# Tuning a minibinder against a DUF1122 domain-containing protein

The target, a DUF1122 domain-containing protein from an Actinomycetes bacterium: MRFLERRPGRAAGEARVVIADDRGAPVAHGLWFSGRPGRGLRPWADLVVTDHAVIADVVSELGPGGSIMVAYGGDETERALRRRVPPPATPLGLVLLEAGCRWFKDWYYPEGGREGGTKLQGTIPLDASRRVRAEAALAEEIDRFLEASPRPEDRGRARAALEILGRAGQRR

The starting design, an 83-residue minibinder: MKLEILEKKFPLGYEADAEEVLNYMYENGIISEEEYERLKRIIKEKGYEYAVITLTESDKYVKVFFYRAEEPEDFEPFVIKND

Folding the sequences together gives this model.
């Protein structure tokens, strides 16, 4: 990926960005907070993404402790979240998990706004110890979900999420 | 409008004290008493020490990120309509 635009935002350490894929096509836009050296809050990107393939590159650029917030709505991710599917087992959440996110939050803006108003947040572990703890907690949540006899398509993504978590834990 | 009130005391993108930001929001009518009490409880339970104020990409909402120094990646965003 590369930045087609990266202009100062209104808040310190924040930029308005347009992100392109390797072919130069714009595939995401929004806000990018780079943080300040030696400060607590880690980098984050708050994006509307039109091609989810770029998410892995964004996560890589944010690095450990970083967060990505990706707009969703009118799609299967929204429907799955409303069925209380664990975020990493939703279509968007599985992409975030595969990219390296291990904490998930669902944001729902007042009045149900669709202009960047509903976002799924993924957060990258700061270190290996945090990753191990997060993966264990996430696997336990997904296991509980699977025990509740969910719909076939939700089961499929939940099992895919567990496979990702198991594969990551097996490498040394 | 709400952003302008917040900006007068808390520069955007800079780390501020979580309780000071919360109290200022309540004192200036930015949040309701119900929201104030809920956020106060969350900040206490999670041990949030800091807040950072910014916008969404549309500028229609103000975001306030509450977090603690030890686990800054475990933040709680609070979203306010910027009206």
């Amino acid at each position: 990926m590369r930045f087609l635009e990266r202009r100062p935002g209104r808040a310190a350490g924040e930029a308005r960005v347009v992100i392109a894929d390797d072919r130069g096509a714009p595939v995401a836009h929004g806000l990018w907070f780079s943080g300040r050296p030696g400060r607590g809050l880690r980098p984050w990107a708050d994006l509307v993404v039109t091609d989810h393939a770029v998410i892995a590159d964004v996560v890589s650029e944010l690095g450990p402790g970083g967060s990505i917030m990706v707009a969703y709505g009118g799609d299967e991710t929204e429907r799955a979240l409303r069925r209380r599917v664990p975020p990493p087992a939703t279509p968007l959440g599985l992409v975030l998990l595969e990219a390296g996110c291990r904490w998930f939050k669902d944001w729902y803006y007042p009045e149900g706004g669709r202009e960047g108003g509903t976002k799924l947040q993924g957060t990258i572990p700061l270190d290996a110890s945090r990753r191990v703890r997060a993966e264990a907690a996430l696997a336990e949540e997904i296991d509980r979900f699977l025990e509740a006899s969910p719909r076939p398509e939700d089961r499929g993504r939940a099992r895919a999420a567990l496979e990702i978590l198991g594969r990551a834990g097996q490498r040394r | 409008m709400k952003l302008e009130i917040l900006e007068k005391k808390f520069p955007l993108g800079y780390e501020a004290d979580a309780e000071e930001v919360l109290n200022y929001m309540y004192e200036n009518g930015i949040i309701s008493e119900e929201e104030y009490e809920r956020l106060k409880r969350i900040i206490k339970e999670k041990g949030y020490e800091y807040a950072v104020i910014t916008l969404t990409e549309s500028d229609k909402y103000v975001k306030v990120f509450f977090y603690r120094a030890e686990e800054p990646e475990d933040f709680e965003p609070f979203v306010i309509k910027n009206d």

The site centres on target strands carrying W44, D46 and W107. Around them lie loops containing R10–A12, G40–R42 and Y109–E111. The binder meets this surface mostly with its own strands and loops.

The structures and binding effects described here are all predictions, not measurements. Each candidate makes one substitution in the reference, meaning the best design so far, and is compared with it.

## Y67K

In silico, Y67K should sharply lower affinity for the target. The tyrosine, on the binder's second strand, rests against target G40 and L41. With lysine there is no reliable model of the complex, so the cause is uncertain, though a flexible, charged chain seems a poor cover for this nonpolar patch. Y67 stays.

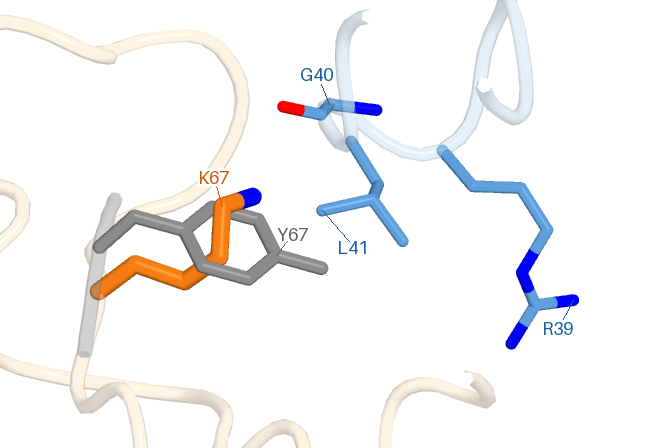
Y67K beside target R39, G40 and L41, with the old side chain gray, the new one orange and target residues blue. Dashes in these pictures mark polar contacts in a single prediction; the description keeps to bonds found in a majority of the models.

## T56I

T56I is expected to bind on par with the reference. This loop position trades contact with target Y109 for G116, while binder Y61 and V79 lose some contact with the target's Y109–P110 segment. The extra hydrocarbon brings no apparent net benefit, and threonine remains.

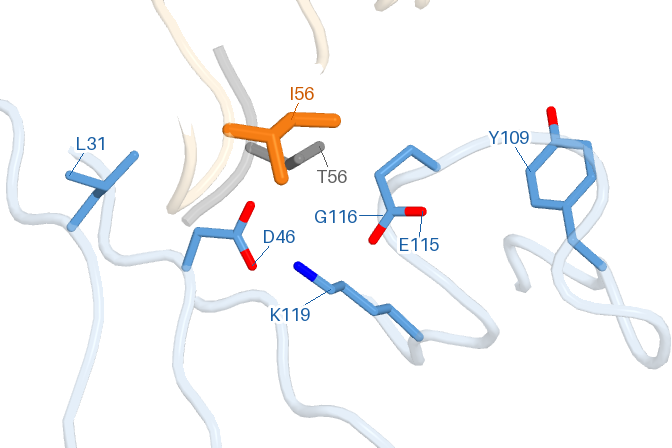
T56I among target L31, D46, Y109, E115, G116 and K119.

## I53V

In the models, I53V appears neutral. The isoleucine, on the first strand, only grazes target A11, and valine makes no lasting contact. Trimming such a marginal side chain probably matters little, and the reference is unchanged.

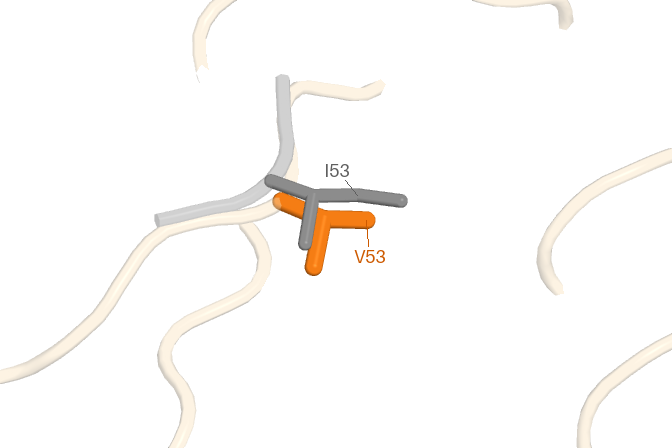
I53V, with no target residue close enough to be drawn.

## P77Q

P77Q should raise affinity, according to the prediction. Both residues lie against target W107 from the third strand. Elsewhere, hydrogen bonds form from binder E57 to target H29 and from binder Y61 to the backbone of target E111, although binder K63 and F65 leave W107.

Glutamine restores the backbone NH that proline lacks and adds a polar tip, so it may let the strand settle more comfortably. P77Q joins the reference.

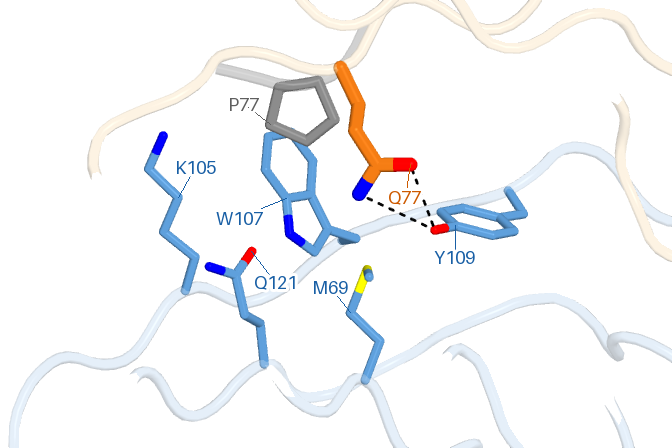
P77Q near target M69, K105, W107, Y109 and Q121.

## P72M

For binding, P72M presumably leaves the design far behind the reference. Methionine keeps this loop's contact with target R42 and adds G40, but the newly gained hydrogen bonds to target H29 and E111 disappear. Proline's rigidity may position the loop in a way that extra contact cannot replace. P72 is retained.

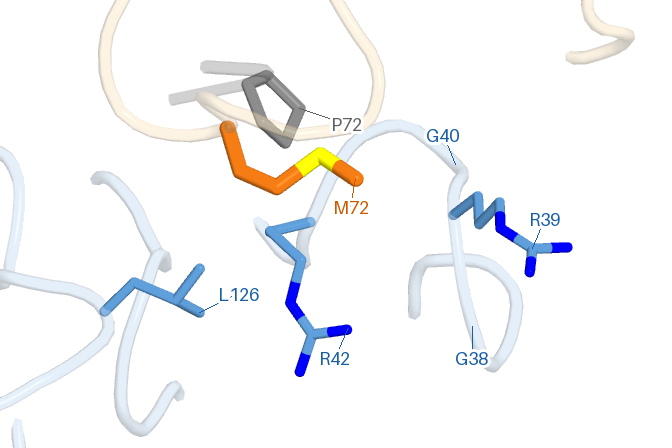
P72M alongside target G38, R39, G40, R42 and L126.

## E57I

E57I appears to boost computed binding. The loop glutamate hydrogen-bonds to target H29, but it also sits against G30 and L31 and close to the like charge of E115. Isoleucine gives up the H29 bond, keeps the other contacts, including a backbone hydrogen bond to R16, and reaches D46. Binder T56 and S58 also gain hydrogen bonds to target E111.

The likely benefit is relief of charge repulsion, together with a better match for L31. E57I is carried forward.

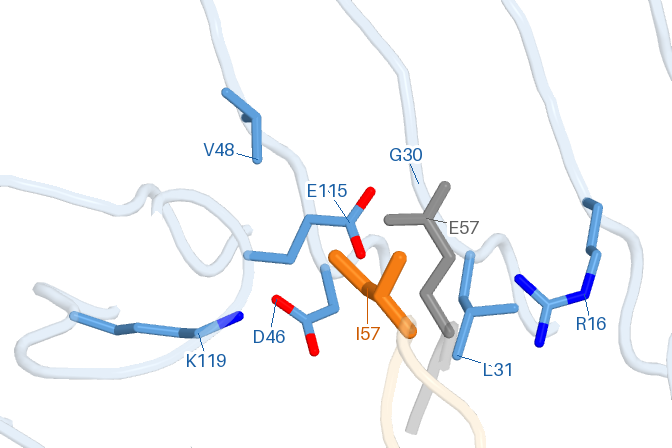
E57I surrounded by target R16, G30, L31, D46, V48, E115 and K119.

## K63N

In silico, K63N should cut affinity severely. From the second strand, lysine lies along target W44 and Y109, hydrogen-bonds to Y109 and forms a salt bridge with D46. Asparagine sustains none of this, probably because it has neither the reach nor the charge. The lysine stays.

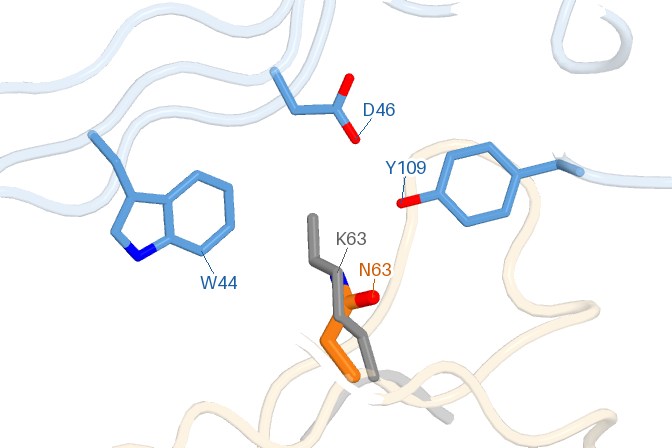
K63N facing target W44, D46 and Y109.

## D59E

D59E is predicted to match the reference. The longer acid keeps this loop's salt bridge with target R16 and adds one with R10. Salt bridges near solvent often yield little because water competes for both partners, which may apply here. The reference keeps D59.

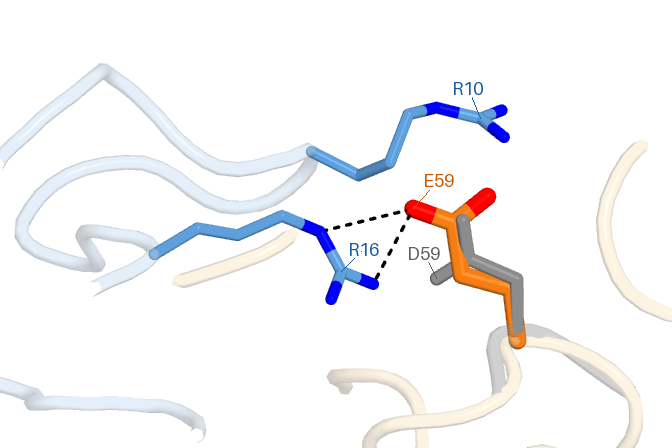
D59E with target R10 and R16.

## V79F

By the modelling, V79F appears to strengthen binding. Both side chains reach from the third strand to target Y109 and P110, but an aromatic ring offers a broader face to tyrosine and proline, plausibly improving the fit. Binder S58 gains a backbone hydrogen bond to target E111, while binder K63 loses its hydrogen bond to Y109. The reference now carries P77Q+E57I+V79F.

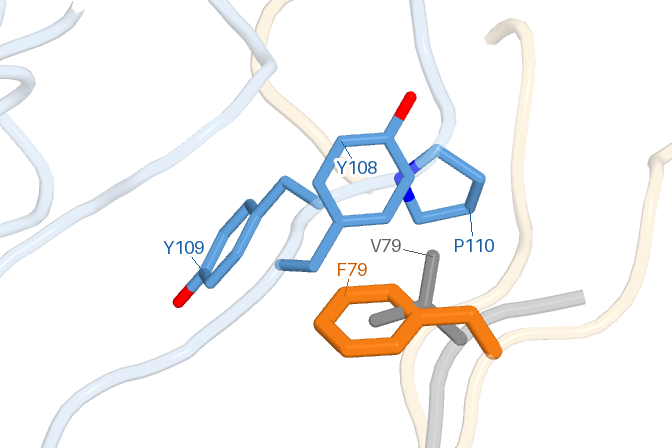
V79F next to target Y108, Y109 and P110.

## T56D

T56D should lower predicted affinity substantially. By now the threonine hydrogen-bonds to target E111. Aspartate contacts G116 instead, and neighbouring binder S58 loses its bonds to E111 too.

Since isoleucine was tolerated here in an earlier background, the likelier problem is adding negative charge near target E111 and E115, rather than simply removing a hydroxyl. T56 remains.

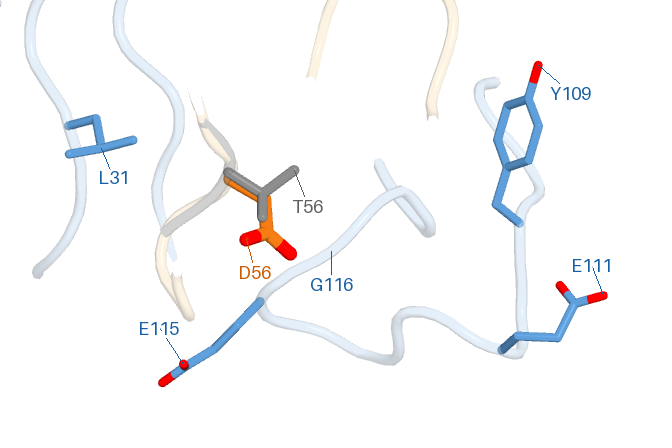
T56D amid target L31, Y109, E111, E115 and G116.

## F75K

F75K presumably makes a much weaker binder than the reference in these models. The loop phenylalanine nestles among target L41, S67, W107 and Q121, whereas lysine manages only a hydrogen bond to S67. That seems poor compensation for removing a ring from partly hydrophobic surroundings, and F75 is kept.

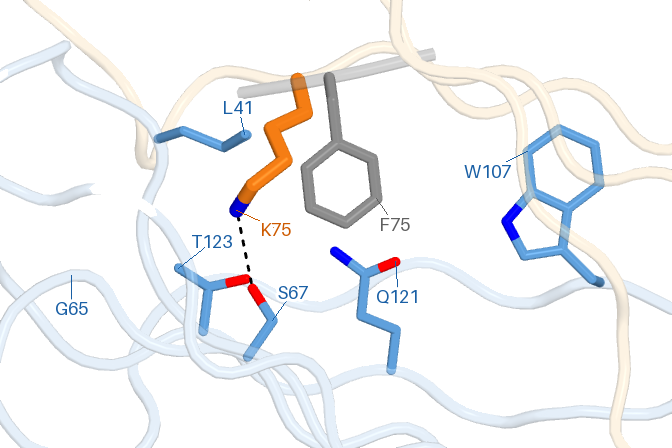
F75K among target L41, G65, S67, W107, Q121 and T123.

## Y67F

Y67F appears to leave computed binding unchanged. Phenylalanine covers target G40 and L41 just as tyrosine does. Taken with the lysine result, this suggests that the ring matters and the hydroxyl is dispensable. The reference retains tyrosine.

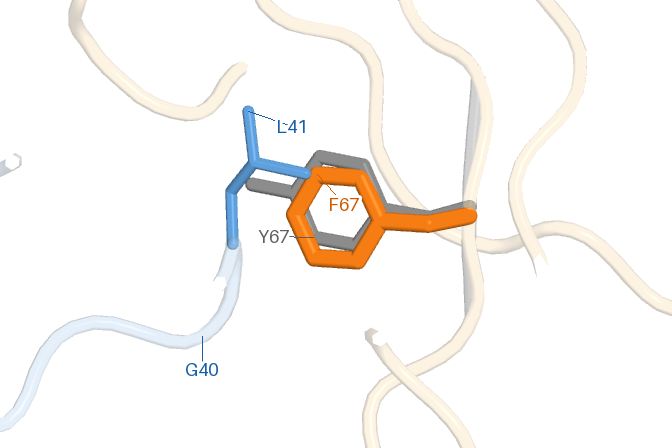
Y67F against target G40 and L41.

## E7D

In silico, E7D should not alter affinity. The glutamate on the first helix forms a salt bridge with target R10, which the shorter aspartate loses. That pairing seems to contribute little, and E7 stays by default.

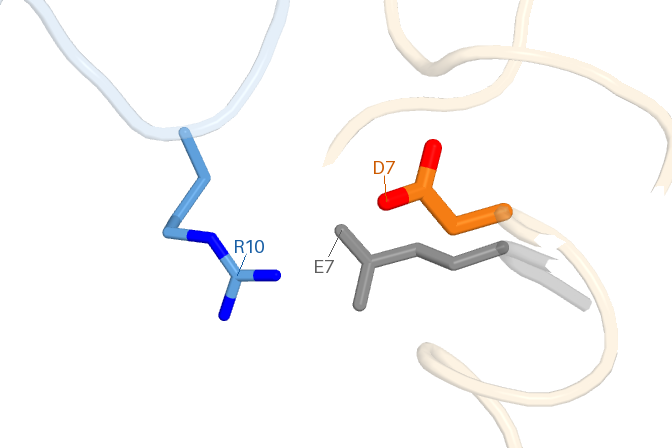
E7D opposite target R10.

## F79Y

F79Y is expected to fall well short of the reference. Tyrosine still touches target Y109 but loses P110, and binder T56 lets go of target E111. Valine and phenylalanine are nonpolar and both reach P110, so the added hydroxyl may displace the ring or be costly to shield from water. F79 remains.

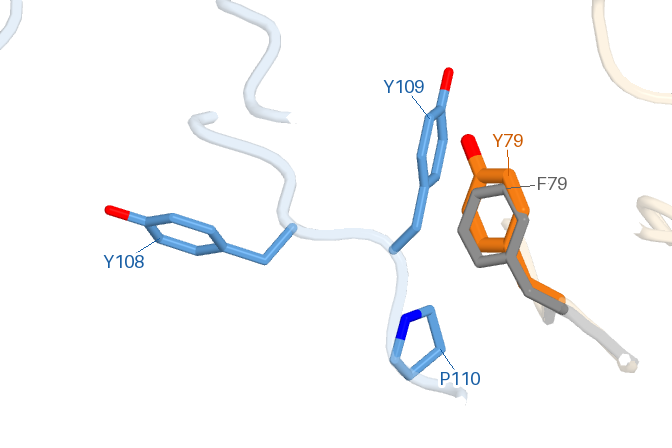
F79Y beside target Y108, Y109 and P110.

## L3V

L3V looks neutral in the predictions. Either side chain merely brushes target R10 from the first helix, so there is probably little to gain or lose. The reference keeps leucine.

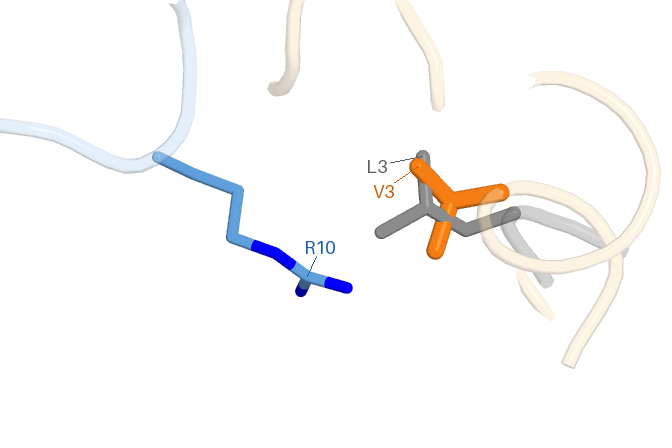
L3V near target R10.

## G13L

G13L should greatly reduce modelled affinity. The loop glycine only skims target A11, A12 and F33. Leucine presses against A11, E14 and F33 and gains a backbone hydrogen bond to R36. However, binder L12 loses its backbone hydrogen bond to target A12, and binder Y14 loses touch with that same residue.

The added bulk probably pushes the loop out of its close fit. G13 stays.

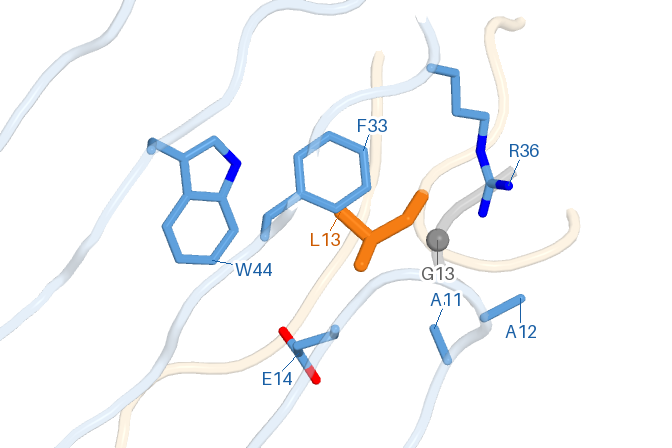
G13L with target A11, A12, E14, F33, R36 and W44.

## L12E

L12E presumably binds far less well than the reference, going by the prediction. Glutamate preserves this loop's contacts with target R10 and A11 and the backbone bond to A12, and even adds a salt bridge with R10.

These local contacts do not explain the drop. Burying a charge in place of leucine may be costly, and contacts with target W44, Y109 and E115 are lost elsewhere. L12 is retained.

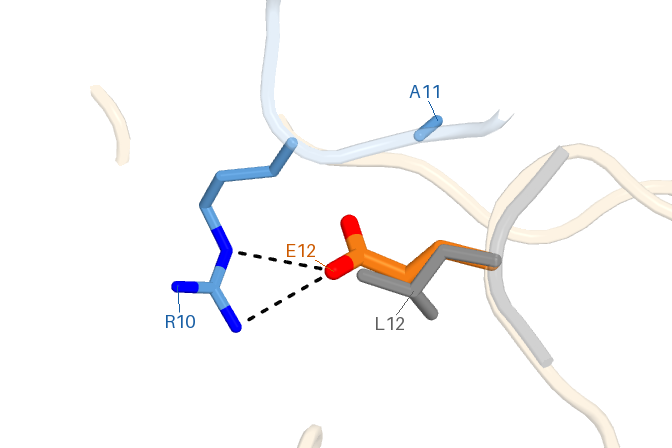
L12E beside target R10 and A11.

## The resulting design

The best design overall carries P77Q+E57I+V79F. It is predicted to bind far better than the starting design, with a confidently modelled interface.

Its sequence: MKLEILEKKFPLGYEADAEEVLNYMYENGIISEEEYERLKRIIKEKGYEYAVITLTISDKYVKVFFYRAEEPEDFEQFFIKND

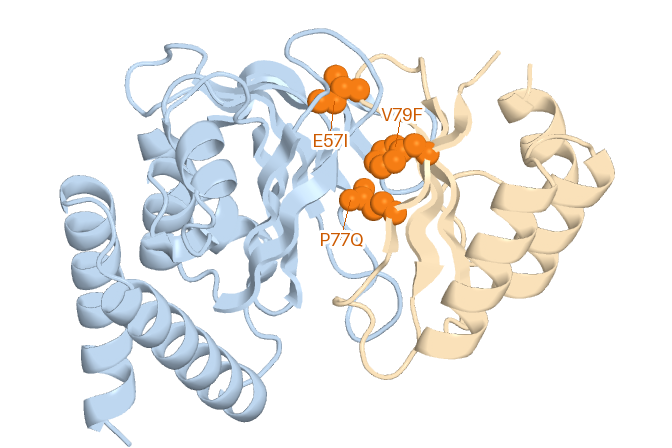
The whole final complex, with the target pale blue, the binder pale orange and side chains that differ from the start as orange spheres.

## What this target wants from a binder

The predictions favor aromatic rings at binder positions 67, 75 and 79. Tyrosine or phenylalanine suits 67, over target G40 and L41. Phenylalanine suits both 75, between target L41 and W107, and 79, against target Y109 and P110. Lysine at 67 or 75 and tyrosine at 79 are disfavored.

In the middle of the site, the models favor a long, positive side chain at binder 63, where lysine reaches past target W44 to D46. Glutamine is preferred to proline at binder 77, and in the final model it lies against target W107 and hydrogen-bonds to Y109. Near target E111 and E115, acids are best avoided at binder 56 and 57, with threonine and isoleucine the pair carried forward.

The predictions also favor keeping binder L12, G13 and P72, which probably help their loops fit. Positions 3, 7, 53 and 59 tolerate the conservative changes tried. Extra bulk at 13 or 72 and new salt bridges to target R10 bring no predicted gain, so an added contact is worth judging by what it disturbs around it.